Amino acid replacements in a minibinder for glutaconyl-CoA decarboxylase subunit gamma

The target was glutaconyl-CoA decarboxylase subunit gamma from Eubacteriales, or possibly one domain of it.

Target sequence: MSKYIIKVNGNPYEVEVQEIGGPGAPMAPVAVKPKGKASAQAGKAAQPAQPVVASAGDVAAPMPGTVLKVKVTAGETVKKGQVLLILEAMKMENEIVAPSDGKVAALNVEAGKSVSAGEVMVTIA

Starting binder sequence: SNYYHYEAYPILEEMFEVIEKYKKEGKLSKKDREKMEELRKVGNIAIRLLEILLKKGIVDEIFGRNYIKMFKKFLKKIEKILKDN

This is the structural model for those sequences.
Amino acid sequence: MSKYIIKVNGNPYEVEVQEIGGPGAPMAPVAVKPKGKASAQAGKAAQPAQPVVASAGDVAAPMPGTVLKVKVTAGETVKKGQVLLILEAMKMENEIVAPSDGKVAALNVEAGKSVSAGEVMVTIA
Amino acid sequence: SNYYHYEAYPILEEMFEVIEKYKKEGKLSKKDREKMEELRKVGNIAIRLLEILLKKGIVDEIFGRNYIKMFKKFLKKIEKILKDN
């Protein structure tokens, strides 16, 4: 049994897995939780304000990068899975998609803008 | 039991850097080969962890899917470099 902590954009997650045959073998999750003294707080509820904590409808940058293209405009209706913009990170293009159906209520980026991990780029309402 | 600590973005940065170094130099040193072997193991584990977190709804779907995509692309490049050398 192995316990892993993986930190994603400053948020640590604890994953306890049962492995057969050591590292790289099939893993079955045993326990999964946010790591920290306030793990039961669901990290998101007690998070610091900066960068902005993503809330329902917010589409935040998954990692630092540069916006290459924006494929939507404010007021546009979008569907879940629709590509909203292209983010370049580490010389790779990342499609940022709508997490749900809705309307583009805010568009905070344009082509050429640099963003930090967790920065809200688009809001879907 | 074993205890491991990973940070997703720094691991991707290390993978990116060693791949870019190989592309620039055209050769794989023994030290850089060992680094790639380690990053291959770490990257595969990171993907499995992120997939678990996604299935449980614990990590943001956009974050999880984008990190997994990046890890898979870098792993593919590392695996080809290791195979060719």

All structures and outcomes described here were predicted by computation, and none was measured.

Variant 1. The replacement E13D shortened a glutamate in the binder's first helix that lay against target M90. Predicted affinity fell, so the starting design remained the parent sequence. D13 only grazed M90. Because aspartate kept the negative charge but had one less methylene group, the loss probably came from its shorter reach toward the methionine.

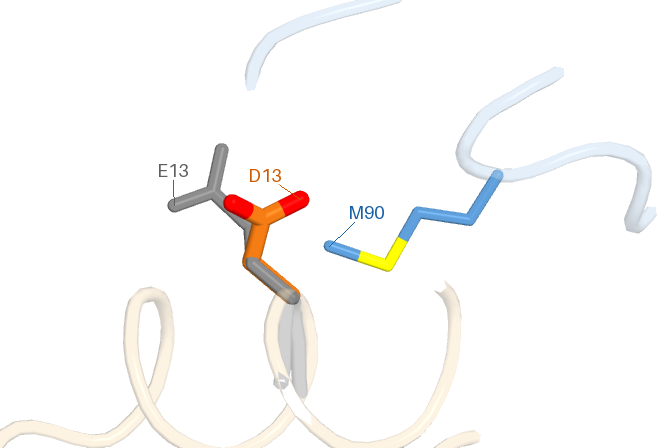
Binder E13D beside target M90, with the old side chain in gray, the new one in orange and the target residue in blue. These views use one predicted model apiece and draw its polar contacts as dashes; some don't hold up in repeat predictions, and the text doesn't count them.

Variant 2. In the binder's third helix, N66I put a branched hydrocarbon in place of a polar amide that touched target P62. The modelled interaction got stronger, and this variant became the parent sequence. I66 rested against N94 in a target strand, binder I62 met target V97, and binder K69 formed a hydrogen bond to the backbone of target E93. A closer fit along this strand may have outweighed the losses elsewhere, which included the hydrogen bonds from binder R48 to the backbone of target G24 and A25.

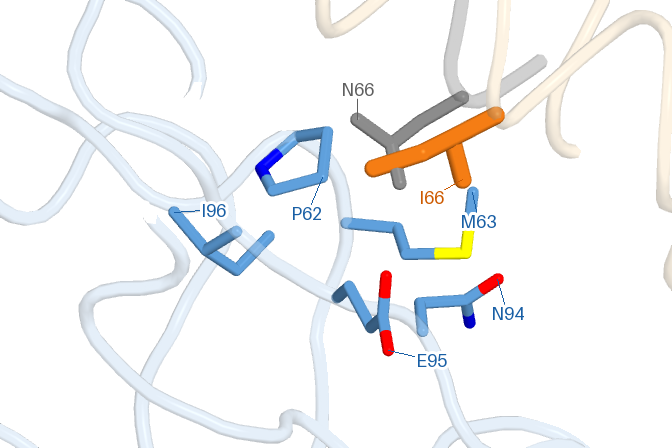
Binder N66I with target P62, M63, N94, E95 and I96.

Variant 3. L12A trimmed a first-helix leucine that contacted target M90. Predicted affinity dropped, and the leucine was kept. A12 still touched M90 and binder A8 reached target V8, but binder K69 lost its hydrogen bond to target E93. A lone methyl group probably covered the hydrophobic methionine less fully than leucine had.

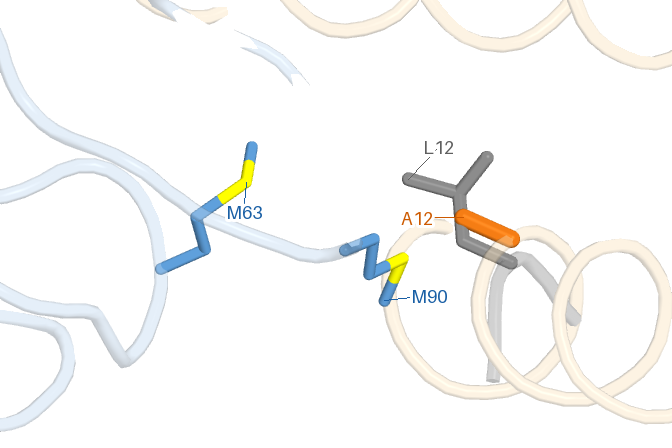
Binder L12A near target M63 and M90.

Variant 4. Y3W and M70R were made together. Binder Y3, in the first helix, touched target K3, while binder M70, in the third, sat among target M63, A89, M90 and M92. The modelled interaction became much weaker, and the pair was discarded. The binder shifted, bringing W3 against target I6, K7 and V8 and breaking backbone hydrogen bonds to target K3. R70 hydrogen-bonded to target N94 and the backbone of M92 and E93, but left M63, A89 and M90. Putting a charge into a methionine-rich patch was a plausible cause, although its effect could not be separated from that of W3.

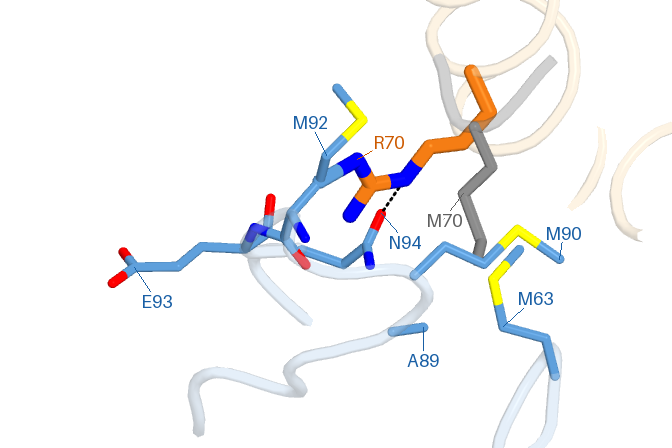
Binder M70R among target M63, A89, M90, M92, E93 and N94.

Variant 5. F16Y added a hydroxyl to a first-helix ring that lay against target M90 and K91. Predicted affinity held about steady, and the parent sequence stayed as it was. Y16 touched the same residues, suggesting that the ring did the work on this target loop and that the hydroxyl was simply tolerated.

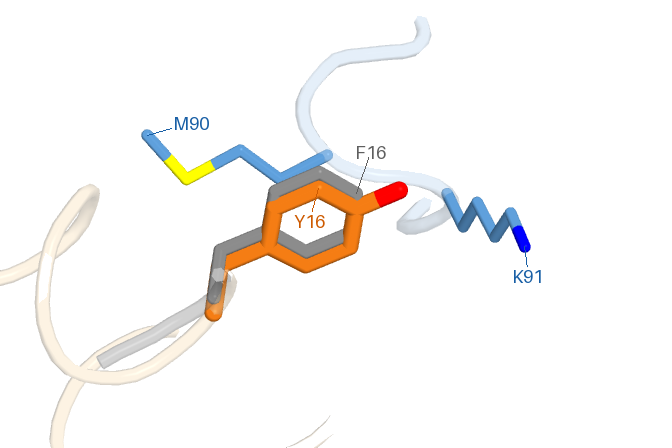
Binder F16Y beside target M90 and K91.

Variant 6. Y4V and L49V placed valines in the first and second helices. Binder Y4 touched target S2 and Y4 and shared backbone hydrogen bonds with target K3 and I5; binder L49 touched target Y4, I6 and V15. The modelled interaction was essentially unchanged, and neither replacement was retained. Neither valine held a lasting contact with the target, and binder L50 and I52 lost their contacts with target I6 and V15, respectively. That so much could go at so little cost suggested that this part of the interface contributed little.

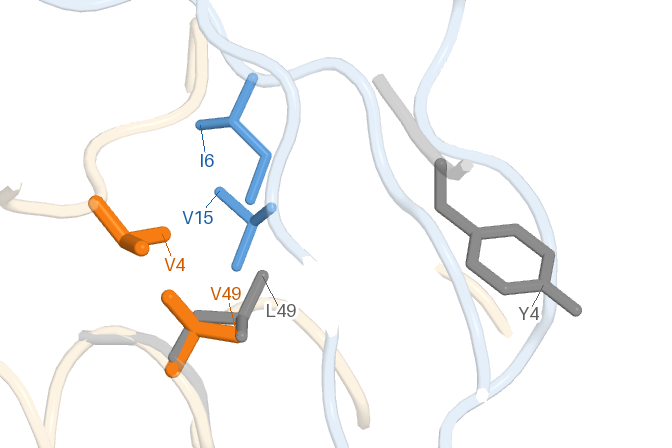
Binder Y4V and L49V with target I6 and V15, the old binder superimposed on the new pose.

Variant 7. E7Q neutralized a first-helix glutamate that formed a salt bridge with target K7, and I62V shortened a third-helix residue touching target V97 and P99. There was little change in predicted affinity, so the parent sequence stood. Q7 stayed against K7 without the salt bridge, V62 only brushed V97, and binder I66 gained contact with target P62. Neither the charge pair nor the extra carbon of isoleucine appeared essential.

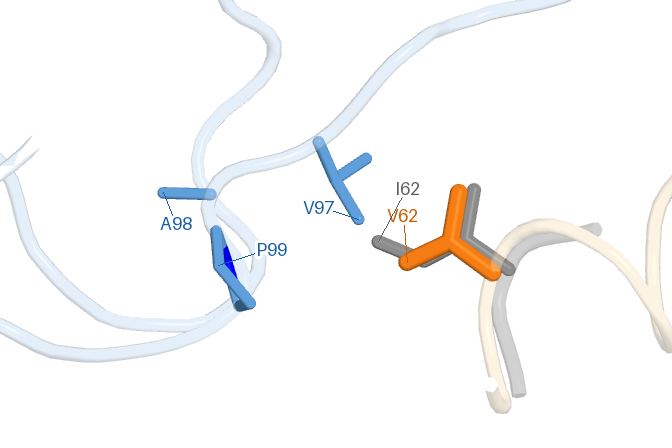
Binder I62V near target V97, A98 and P99.

Variant 8. Y6F was combined with I62V. In the first helix, binder Y6 touched target Y4 and I6 and made backbone hydrogen bonds with target I5 and K7; binder I62 met target V97 and P99. The modelled interaction remained about as strong, and the variant was set aside. F6 preserved the tyrosine's contacts, which apparently did not depend on the hydroxyl. V62 again made only glancing contact with V97, while binder K56 reached target V32.

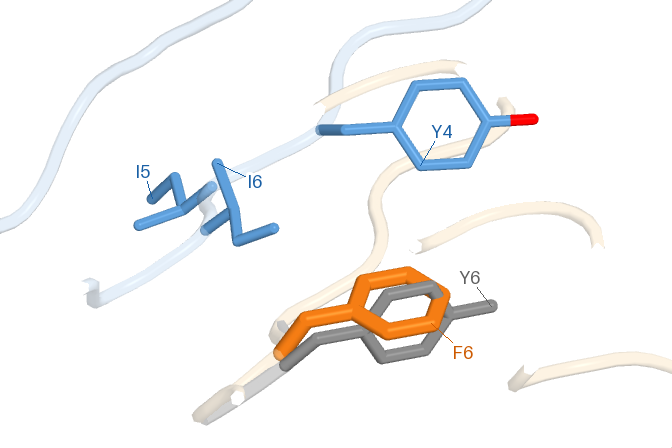
Binder Y6F alongside target Y4, I5 and I6.

Variant 9. L12V shortened the leucine on target M90, while F63W enlarged a third-helix ring that touched target N9, A60, A61 and P62. Predicted affinity declined, and both replacements were dropped. V12 still met M90. W63 kept P62 but traded its other partners for target V8 and Y13, and binder E7 lost its salt bridge to target K7. Thinner coverage of M90, a poorer fit of the larger ring, or both could have been responsible.

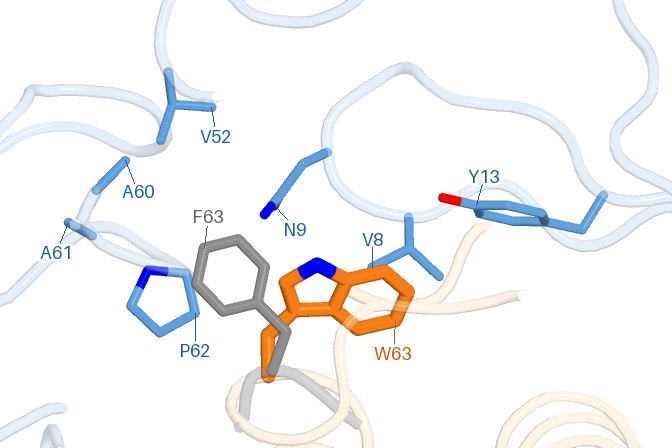
Binder F63W with target V8, N9, Y13, V52, A60, A61 and P62.

Variant 10. I66M exchanged the isoleucine against target N94 for a longer, unbranched side chain. This weakened the modelled interaction, and isoleucine stayed. M66 touched target P62 and M63 as well as N94, and binder I45 reached target M27, but binder K69 no longer bonded to target E93. The broader contact did not explain the decline; the cost of holding a flexible methionine in place may have contributed.

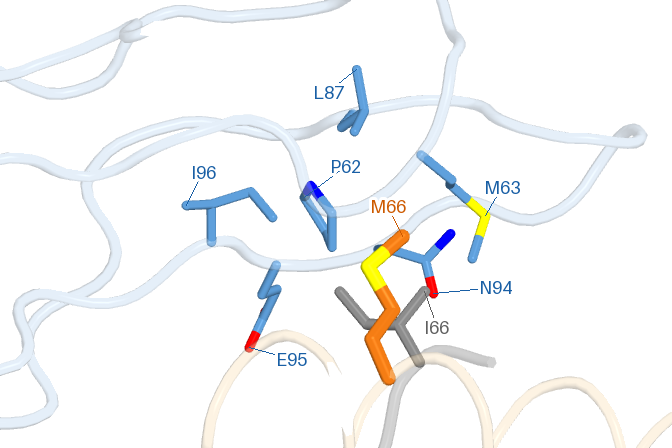
Binder I66M among target P62, M63, L87, N94, E95 and I96.

Variant 11. F16I replaced the ring against target M90 and K91 with a branched aliphatic group. Predicted affinity fell sharply, and the parent sequence was retained. I16 still touched both residues. Elsewhere, binder K69 lost its hydrogen bond to target E93, while binder R48 regained one to the backbone of target A25. Since tyrosine had been tolerated, the likely reading was that this loop favored a broad, flat ring, and that hydrophobicity alone was insufficient.

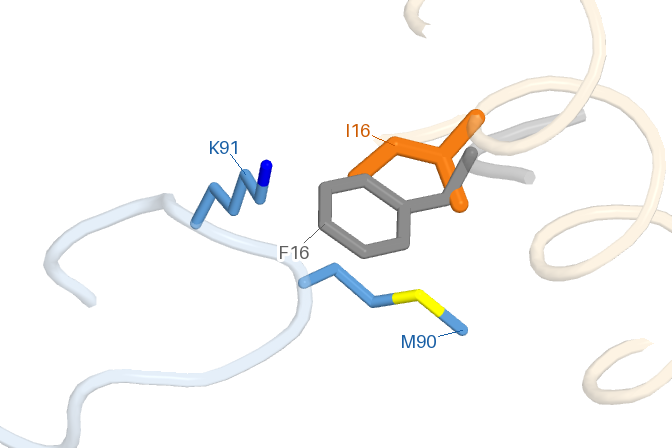
Binder F16I beside target M90 and K91.

Variant 12. I66A cut the side chain touching target N94 down to a methyl group. The strength of the modelled interaction hardly changed, and I66 remained in the parent sequence. A66 touched target P62. Binder I62 left target V97, and binder Y67 and K69 lost their hydrogen bonds to the target backbone. New contacts of binder I45 with target M27 and binder Y67 with target N9 may have compensated. Evidently neither bulk at position 66 nor the K69 hydrogen bond was indispensable.

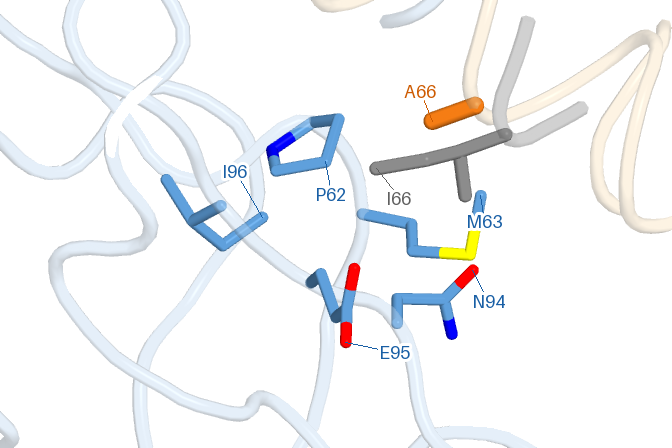
Binder I66A with target P62, M63, N94, E95 and I96.

Variant 13. Y4F removed the hydroxyl from binder Y4, which touched target S2 and Y4 and paired its backbone with target K3 and I5. Alongside it, A46E put a charge at a second-helix position that only skimmed target I6. Predicted affinity rose, and both replacements entered the parent sequence. Neither F4 nor E46 had a persistent target contact. Instead, the binder shifted and gave up contacts with target K3 and I5, while binder Y3 met target V8 and binder I52 and K56 met target V32. The benefit may have come from this repositioning, but it could not be assigned to either replacement alone.

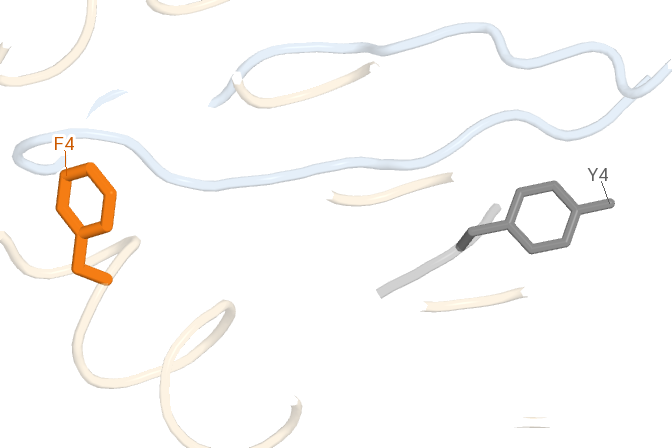
Binder Y4F, with the old binder superimposed on the new pose and no target residue near enough to draw.

Variant 14. E7D shortened a first-helix glutamate that by now had no stable contact with the target. Predicted affinity stayed roughly level, and the replacement was not carried forward. The binder moved again: D7 touched target K7, and binder F4 contacted target Y4 and made a backbone hydrogen bond with target I5, while some contacts with target V8 and V32 disappeared. This end of the interface seemed to allow alternative arrangements of similar value.

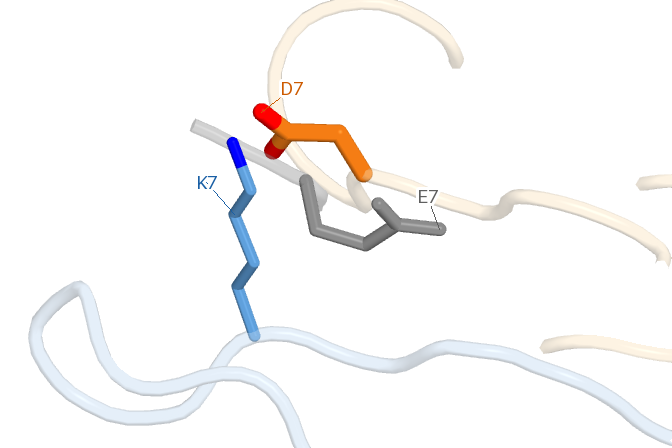
Binder E7D beside target K7.

Variant 15. R48K changed a second-helix arginine that lay against target M27, and I66N restored the original asparagine at the position touching target N94. The modelled interaction got weaker, leaving the parent sequence in place. In a shifted pose, K48 had no lasting partner, N66 returned to target P62, and binder K69 lost its bond to target E93. This agreed with the earlier advantage of isoleucine over asparagine, though the lysine may also have played a part.

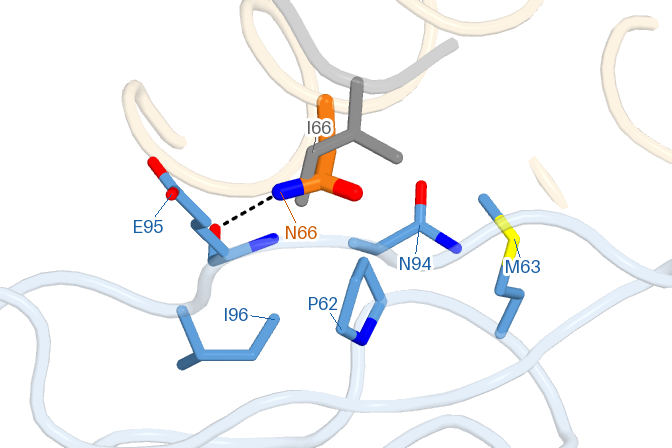
Binder I66N with target P62, M63, N94, E95 and I96.

Variant 16. F16P and F63A removed two binder rings, the first against target M90 and K91 and the second against target A60, A61 and P62. A large fall in predicted affinity followed, and the variant was rejected. P16 made no sustained contact, and A63 kept only P62. The binder shifted, with its E13 and E20 losing target M90 and K91, respectively. Both replacements removed hydrophobic surface, and proline, which lacks a backbone amide hydrogen, may also have disturbed the first helix.

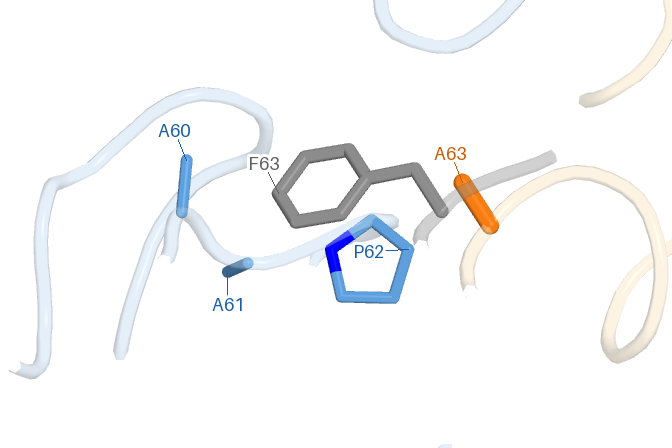
Binder F63A near target A60, A61 and P62.

Variant 17. R48K was paired with F63L, changing the arginine on target M27 and the ring on target A60, A61 and P62. The modelled interaction was far weaker, so neither replacement was kept. K48 again found no regular partner, and L63 reached only P62. Binder I66 also touched P62, while binder K69 lost its bond to target E93. Leucine probably could not span the small target alanines as the flat ring had, although R48K was never tested alone.

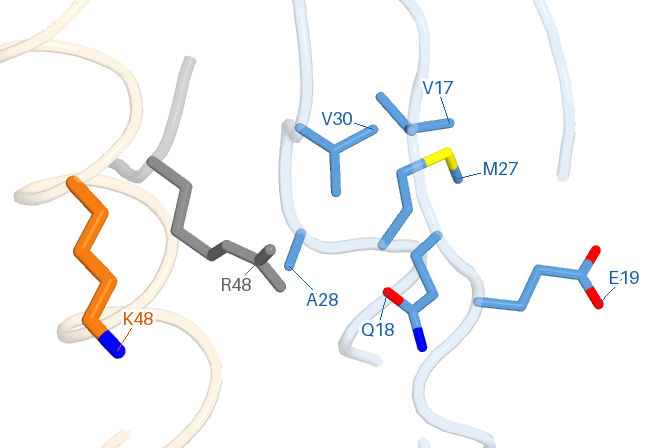
Binder R48K with target V17, Q18, E19, M27, A28 and V30.

Variant 18. K73N put a shorter, neutral side chain in place of a third-helix lysine touching target M92. Predicted affinity was much the same, and the lysine stayed. N73 still met M92, which suggested that this contact required neither a positive charge nor a long side chain.

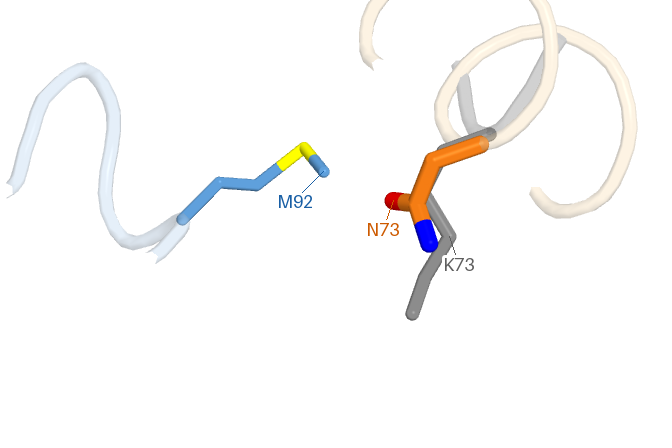
Binder K73N beside target M92.

Variant 19. L12G removed the side chain resting on target M90, and F63Y added a hydroxyl to the ring on target A60, A61 and P62. Predicted affinity fell steeply, and the parent sequence was kept. G12 scarcely reached M90, and Y63 retained only P62. Binder M70 lost contact with target M63, and binder K69 lost its bond to target E93. Glycine may have uncovered M90 and loosened the helix, and the hydroxyl may have suited the nonpolar patch poorly, but their separate effects were unknown.

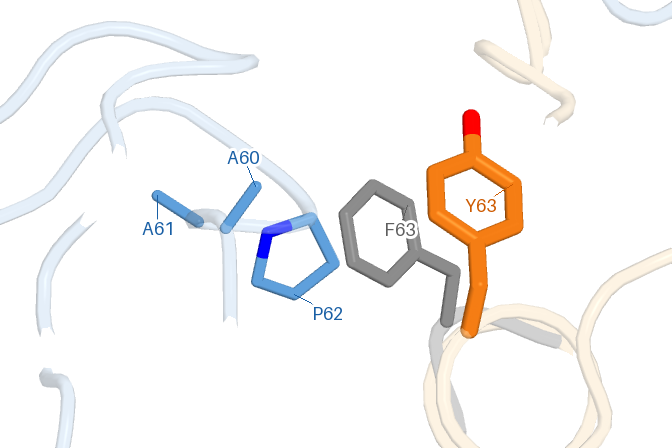
Binder F63Y near target A60, A61 and P62.

The best design overall was variant 13, which carried N66I together with Y4F and A46E. Its modelled interaction was far stronger than that of the starting design, and its interface was predicted with confidence.

Final binder sequence: SNYFHYEAYPILEEMFEVIEKYKKEGKLSKKDREKMEELRKVGNIEIRLLEILLKKGIVDEIFGRIYIKMFKKFLKKIEKILKDN

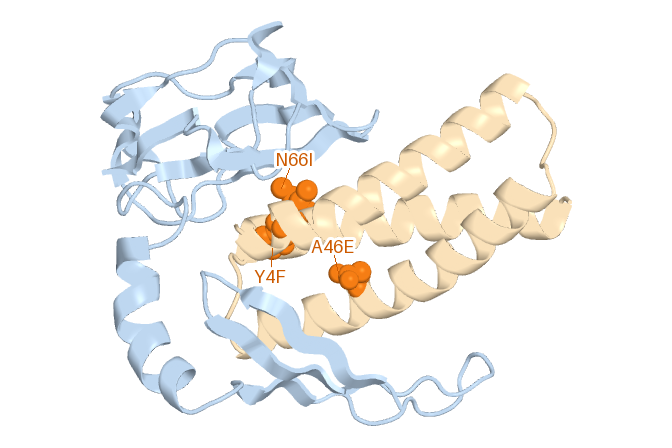
The whole final complex, with the target in pale blue, the binder in pale orange and the side chains that differ from the start as orange spheres.

Above all, the predictions favored a binder that covered the target's methionine-rich surface of M63, M90 and M92 with hydrophobic side chains, supplied here by binder Y9, L12, F16, Y67, M70 and F74. Single replacements supported an aromatic ring at binder position 16, leucine over alanine at 12, and glutamate over aspartate at 13. At 66, beside target N94, isoleucine did better than asparagine or methionine, with alanine about equal to it. Paired replacements pointed less firmly to methionine at 70 and to phenylalanine at 63, over target A60, A61 and P62.

The predictions were more permissive at binder positions 6, 7, 49, 62 and 73, and backbone pairing with the target's N-terminal strand appeared dispensable. They favored binder F4 and E46 as a pair, though neither held a direct contact. The changes they disfavored were loss of the ring at 16 and shorter side chains at 12 and 13 facing target M90, and probably also a charge at 70, a different shape at 63, and glycine or proline on the contacting face of the first helix.